Designing a minibinder against L-rhamnose 1-epimerase

The target is L-rhamnose 1-epimerase: MRRVAQVIGLRPGKAAEYRELHRAVPGPVLDRLRRSHIANYSIHLLGDRLFSYFEYHGEDLAADLALMADDPATQEWWRLTAPCQRPVDEAGPGAWWASGEQVFLME

The starting binder is: NKFEELLKKVRELLEKIKKEEISEEMKEELRELAKEYKELQDGYLAKNDWLDPPIDDHMLIVGTEAAIVKAAKKLGIKVDIEFFFPSF

Here is the predicted structure of the unmutated complex.
């Protein structure tokens, strides 16, 4: 199992829209996440940043993310959420969310 | 758009994989496509004015990456691809 913690910025004036979108995430989007072995997915908004956490229980994260990217319901969802978001400088090449290093764990 | 051209090539390779026996030529073709993808991605990001790419470019880059990973899995090879974690 892999723990993933990430950060992304919110574009100015998009916090209310982002909150509203997440009041009722479409069932097919949630189903795709479950089929990609993602669990305990949470997103926390503070100021102009979003902090996400999820646990990955699969065997091939690359393949499971590729299945998400190929899913029409997930693509439509991203067309709504991505315009609200702005990658942080720390994201590095090709990343949308910036991944954090785990420096402490208490189970 | 160069990512559109690359995605088209990867999709054509995926169609060959469905219709033909897997060959070393197909594996090498995918390795070259993955290398081309990495060069395009690096070139795109080197123009640092785009911390926030247009949504169509973002979707196209993610789609191209996903197609390459899918083809690599079907061919039984590994490619050196950094992932876009998707929006949510």
């Amino acid at each position: 199992m892999r723990r993933v913690a990430q950060v992304i910025g919110l574009r100015p004036g998009k916090a209310a829209e982002y909150r509203e979108l997440h009041r009722a995430v479409p069932g097919p989007v949630l189903d795709r996440l479950r089929r990609s072995h993602i669990a305990n997915y949470s997103i926390h908004l503070l100021g102009d940043r979003l902090f996400s956490y999820f646990e990955y229980h699969g065997e091939d994260l690359a393949a499971d993310l590729a299945l998400m990217a190929d899913d029409p319901a997930t693509q439509e969802w991203w067309r709504l959420t991505a315009p609200c978001q702005r990658p942080v400088d720390e994201a590095g090449p090709g990343a949308w969310w910036a991944s954090g290093e785990q420096v402490f764990l208490m189970e | 758009n160069k990512f559109e051209e690359l995605l088209k090539k990867v999709r054509e390779l995926l169609e060959k994989i469905k219709k033909e026996e897997i060959s070393e030529e197909m594996k090498e073709e995918l390795r070259e496509l993955a290398k081309e993808y990495k060069e395009l991605q690096d070139g795109y990001l080197a123009k640092n004015d785009w911390l926030d790419p247009p949504i169509d470019d973002h979707m196209l880059i993610v789609g191209t990456e996903a197609a390459i990973v899918k083809a690599a899995k079907k061919l039984g090879i590994k490619v050196d691809i950094e992932f876009f974690f998707p929006s949510f």

All structures and changes in binding described here come from computation, not experiment.

What happens when the binder takes H58Q in helix 3, with E82D and F85I in its tail loop?

Prediction: The mutant is inferior by the score, and the starting design remains the parent. Binder His58 lay against target Trp96, Phe85 against target Leu65 and Trp97, and Glu82 grazed target Pro93. The mutant cannot be placed reliably, so its contacts offer no explanation.

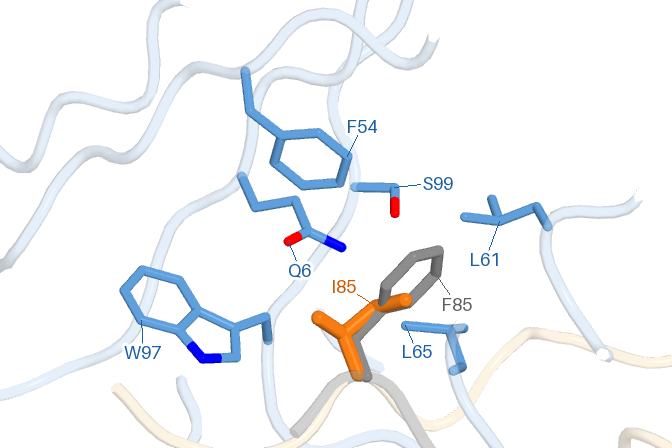
F85I near target Phe54, Leu65 and Trp97, with the old side chain gray, the new one orange and target residues blue. These views use one predicted model apiece and draw its polar contacts as dashes; some don't hold up in repeat predictions, and the text doesn't count them.

What about V62L and A66K in helix 3, with S87I in the tail?

Prediction: These replacements are expected to reduce affinity. Binder Ser87 hydrogen-bonded to target Thr81 and Gln85, which an isoleucine side chain cannot do. Both helix replacements also add bulk near the target. With the mutant's placement uncertain, either explanation is tentative.

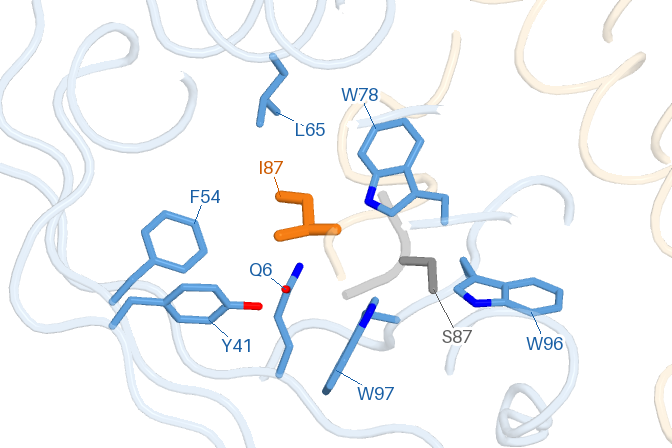
S87I amid target Tyr41, Trp78, Trp96 and Trp97.

Does K73V, in helix 3, make a difference?

Prediction: The score is essentially unchanged, and the parent stays. Valine rests against target Ala63 as lysine did, suggesting that this contact needs neither length nor charge.

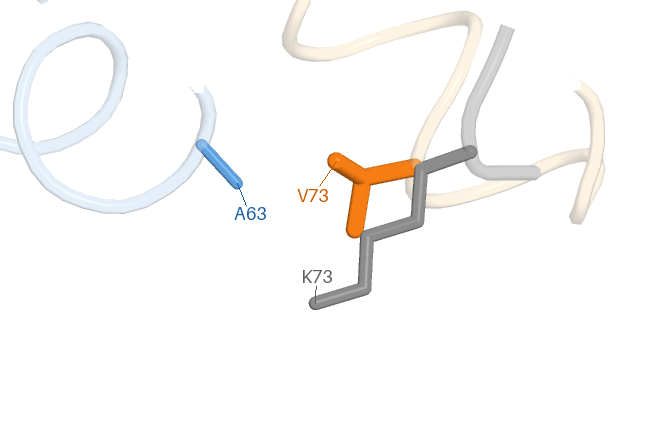
K73V beside target Ala63.

How does L51K fare, in the loop between helices 2 and 3?

Prediction: It is expected to enhance affinity greatly, and the mutant becomes the parent. Leucine only skimmed target Arg86, Pro87 and Asp89. Lysine settles against them and forms a salt bridge with Asp89, while its backbone hydrogen-bonds to target Arg11. The closer fit and polar pairing apparently outweigh the like charge of Arg86.

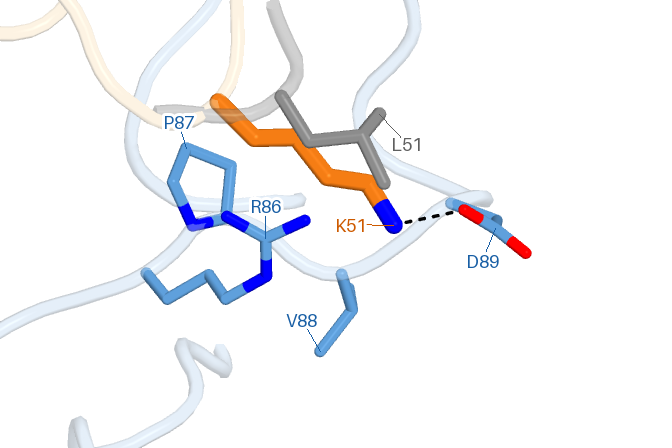
L51K with target Arg86, Pro87 and Asp89.

What follows from Q41L in helix 2?

Prediction: Affinity is expected to stay about level, so the parent is kept. Glutamine merely brushed target Gly94, and leucine finds no lasting partner, suggesting a peripheral position.

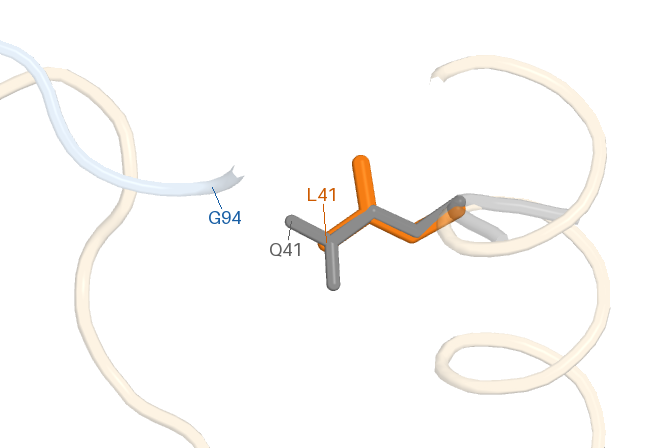
Q41L near target Gly94.

What if D52W in the loop, H58W in helix 3 and P86M in the tail come together?

Prediction: They are predicted to destabilize the complex severely. All the new side chains touch more of the target, but binder Asp52's salt bridge to target Arg11 disappears. Added bulk may be poor compensation for that charge pair, though no replacement is tested alone.

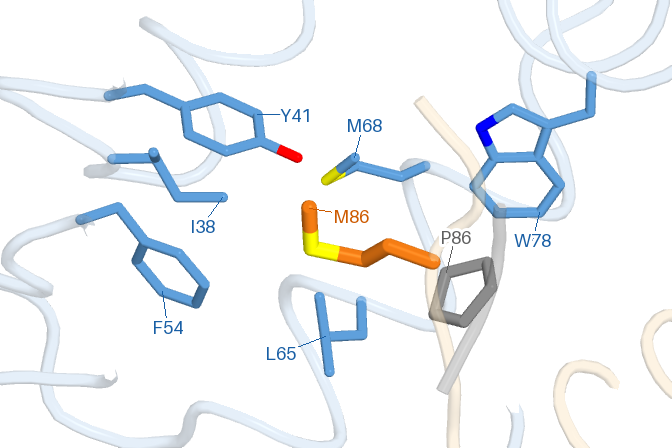
P86M among target Tyr41, Phe54, Leu65, Met68 and Trp78.

How does the binder respond to D49G, in the loop after helix 2?

Prediction: The mutant is far inferior by the score. Aspartate made only glancing contact with target Arg86, too little to explain this directly. However, binder Lys51 stops nestling against target Pro87 and Asp89, so flexible glycine may unsettle the loop.

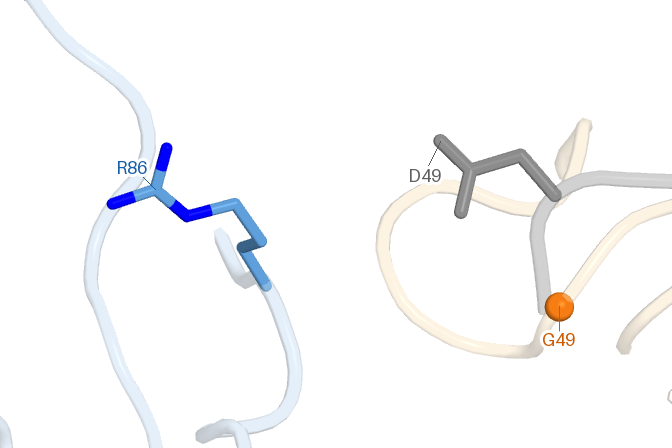
D49G near target Arg86.

What does H58F do in helix 3?

Prediction: It is predicted to stabilize the complex and is carried forward. Phenylalanine keeps histidine's contact with target Trp96 and adds target Ala82, while binder Trp50 gains a hydrogen bond to the backbone of target Gly94. A medium-sized nonpolar ring seems to suit this patch; glutamine and tryptophan appeared here only alongside other replacements.

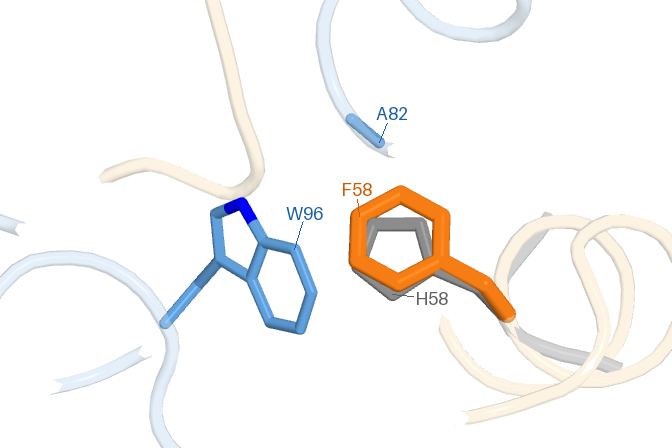
H58F with target Ala82 and Trp96.

What comes of K70I in helix 3, combined with F84N and P86N in the tail?

Prediction: The mutant is far superior by the score and becomes the parent. Binder Ile70 trades lysine's salt bridge to target Asp70 for packing against target Ala66, Leu67 and Asp70. Binder Asn86 gives up proline's contact with target Trp78 but hydrogen-bonds to target Tyr41 and, through its backbone, Trp97. Binder Asn84 lightly touches the target where phenylalanine had no steady partner, and neighbouring Phe83 gains contact with target Ala62 and Ala69. The credit cannot be divided among the replacements.

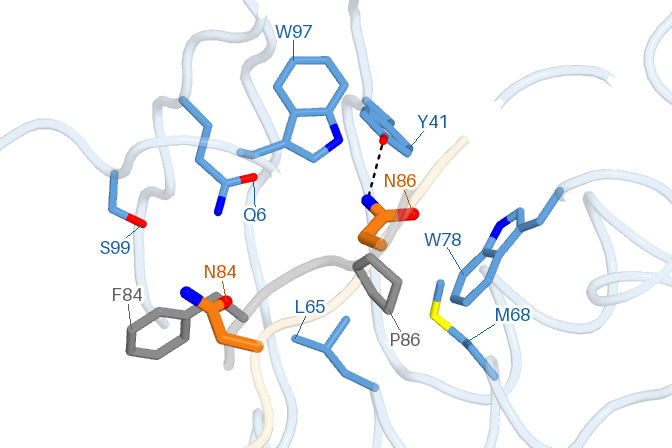
P86N and F84N with target Gln6, Tyr41, Leu65, Trp97 and Ser99.

How does F83I, in the tail, compare with this parent?

Prediction: It is expected to reduce affinity. Phenylalanine spanned target Ala62, Leu65, Ala66 and Ala69, whereas isoleucine reaches only Leu65. A broad ring probably covers this alanine-rich helix face better than a branched side chain.

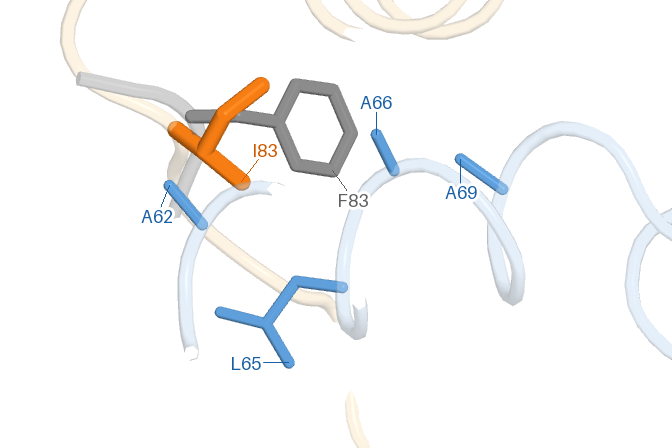
F83I beside target Ala62, Leu65, Ala66 and Ala69.

What is the effect of M59Y in helix 3?

Prediction: It is predicted to destabilize the complex strongly. Methionine lay along target Gln75, Trp78 and Arg79. Tyrosine keeps the latter two and hydrogen-bonds to their backbone, but loses Gln75, while binder Ile55 parts from target Arg79. A flexible side chain's fit may matter more here than added hydrogen bonds.

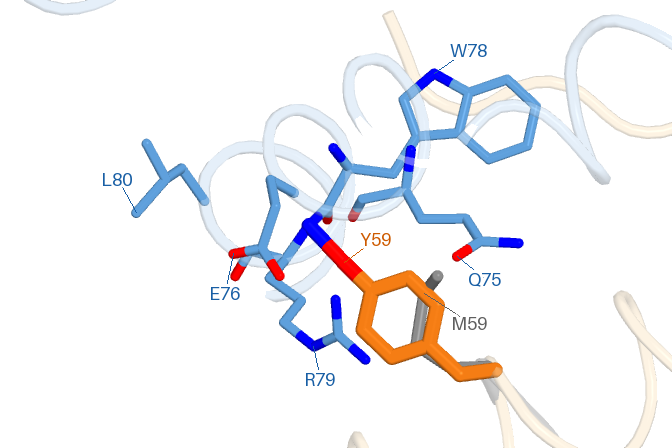
M59Y with target Gln75, Trp78 and Arg79.

Where do L45S in helix 2, D56H in helix 3 and F88Q at the tail's tip leave the binder?

Prediction: It is inferior by the score. Binder Leu45's contact with target Gly94 goes, as does binder Asp56's salt bridge to target Arg79. Glutamine hydrogen-bonds to target Trp77 but lacks phenylalanine's reach to target Val25, Val29 and Ile43. Any of these losses could contribute.

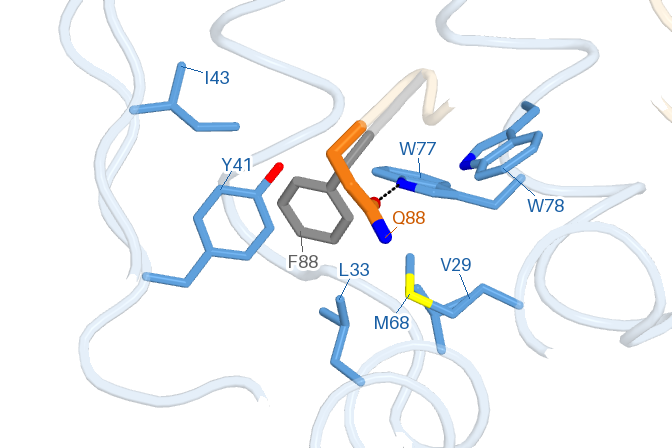
F88Q among target Val29, Leu33, Tyr41, Ile43 and Trp77.

And if I55W in helix 3 accompanies N84Q and F88I in the tail?

Prediction: The combination is expected to reduce affinity sharply. Binder Ile88 retains the backbone hydrogen bonds but packs against only target Leu33 and Tyr41, probably underfilling the pocket. Binder Trp55 leaves target Arg79 and reaches target Trp96, which loses contact with binder Trp50 and Pro53, hinting at crowding. Binder position 84 remains marginal. These effects cannot be separated.

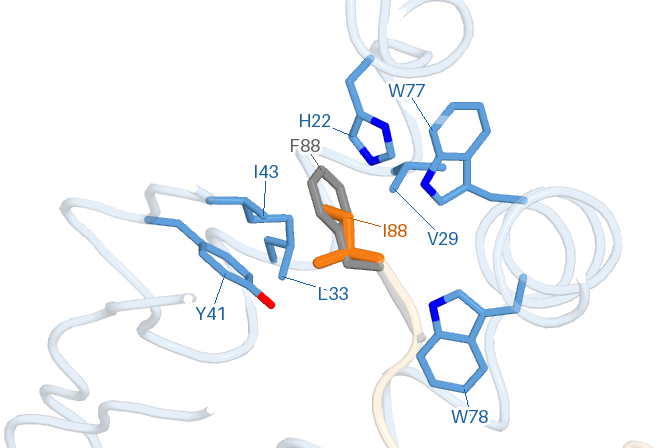
F88I among target His22, Val29, Leu33, Tyr41 and Trp77.

What does F83V bring to the tail?

Prediction: It is predicted to destabilize the complex. Valine holds target Ala62 and Leu65 but misses target Ala66 and Ala69, and binder Asn86 loses its hydrogen bond to target Tyr41. As with isoleucine, reduced coverage of the helix is a likely cause.

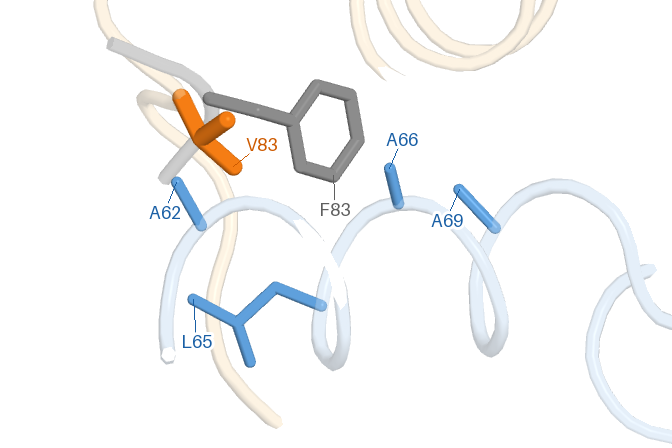
F83V beside target Ala62, Leu65, Ala66 and Ala69.

How do Q41M in helix 2 and W50F and K51H in the following loop play out?

Prediction: The mutant roughly ties by the score, and the parent stands. Binder Met41 just grazes target Gly94, Phe50 lacks tryptophan's hydrogen bonds to the target backbone, and His51 lacks the salt bridge to target Asp89. In exchange, His51 hydrogen-bonds to target Arg86 and Gly92, and binder Asp49 forms a salt bridge with Arg86. These gains may offset the losses, suggesting that lysine is not the only workable choice.

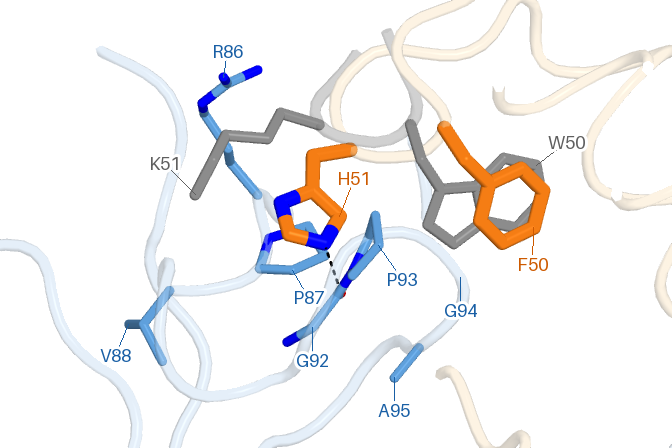
K51H and W50F with target Arg86, Pro87, Gly92, Pro93 and Gly94.

What results from K51A in the loop, I55E in helix 3 and N84Y in the tail?

Prediction: The mutant is far inferior by the score. Alanine cannot pair with target Asp89, glutamate forfeits isoleucine's snug contact with target Arg79 and Pro83, and tyrosine loses even asparagine's light touch. Binder Asp56's salt bridge to Arg79 also breaks, so several losses probably add up.

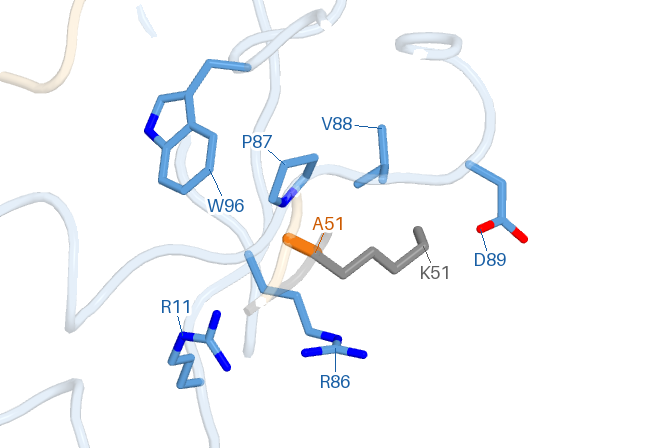
K51A with target Arg11, Arg86, Pro87 and Asp89.

The best design overall carries L51K, H58F, K70I, F84N and P86N. It is far superior to the start by the score, and its interface is modelled with confidence: NKFEELLKKVRELLEKIKKEEISEEMKEELRELAKEYKELQDGYLAKNDWKDPPIDDFMLIVGTEAAIVIAAKKLGIKVDIEFNFNSF

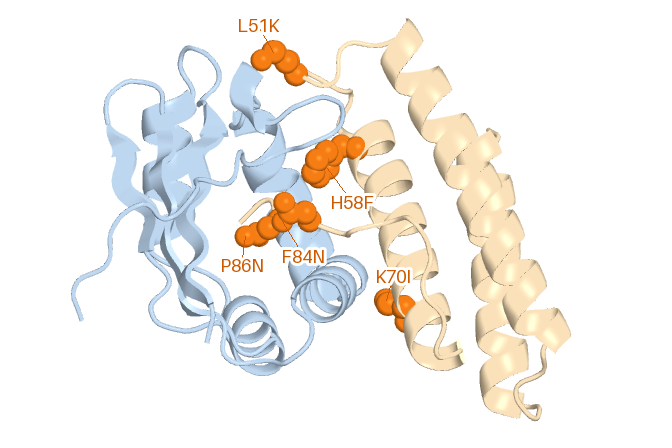
The whole final complex, with the target pale blue, the binder pale orange and side chains that differ from the start as orange spheres.

For this target, the predictions favor a binder tail that mixes aromatic packing with small hydrogen-bonding side chains. Binder Phe88 fills the pocket around target Val29, Leu33 and Trp77, while Phe83 covers the target helix from Ala62 to Ala69. Between them, binder Asn86 and Ser87 hydrogen-bond to target Tyr41 and Gln85, respectively.

On helix 3, they favor nonpolar Ile55, Phe58, Met59 and Ile70, with Asp56 facing target Arg79. In the preceding loop, they favor keeping Asp49, pairing Asp52 with target Arg11, and giving position 51 a polar side chain with reach, such as lysine toward target Asp89. Support is firmest at binder positions 49, 51, 58, 59 and 83, each changed on its own.

The predictions weigh against glycine at binder position 49, tyrosine at 59 and smaller branched side chains at 83. Less certainly, since the evidence comes from combined replacements, they also discourage removing the binder's Phe88 ring, replacing Ile55 or Ser87, or giving up the aspartates that meet the target's arginines.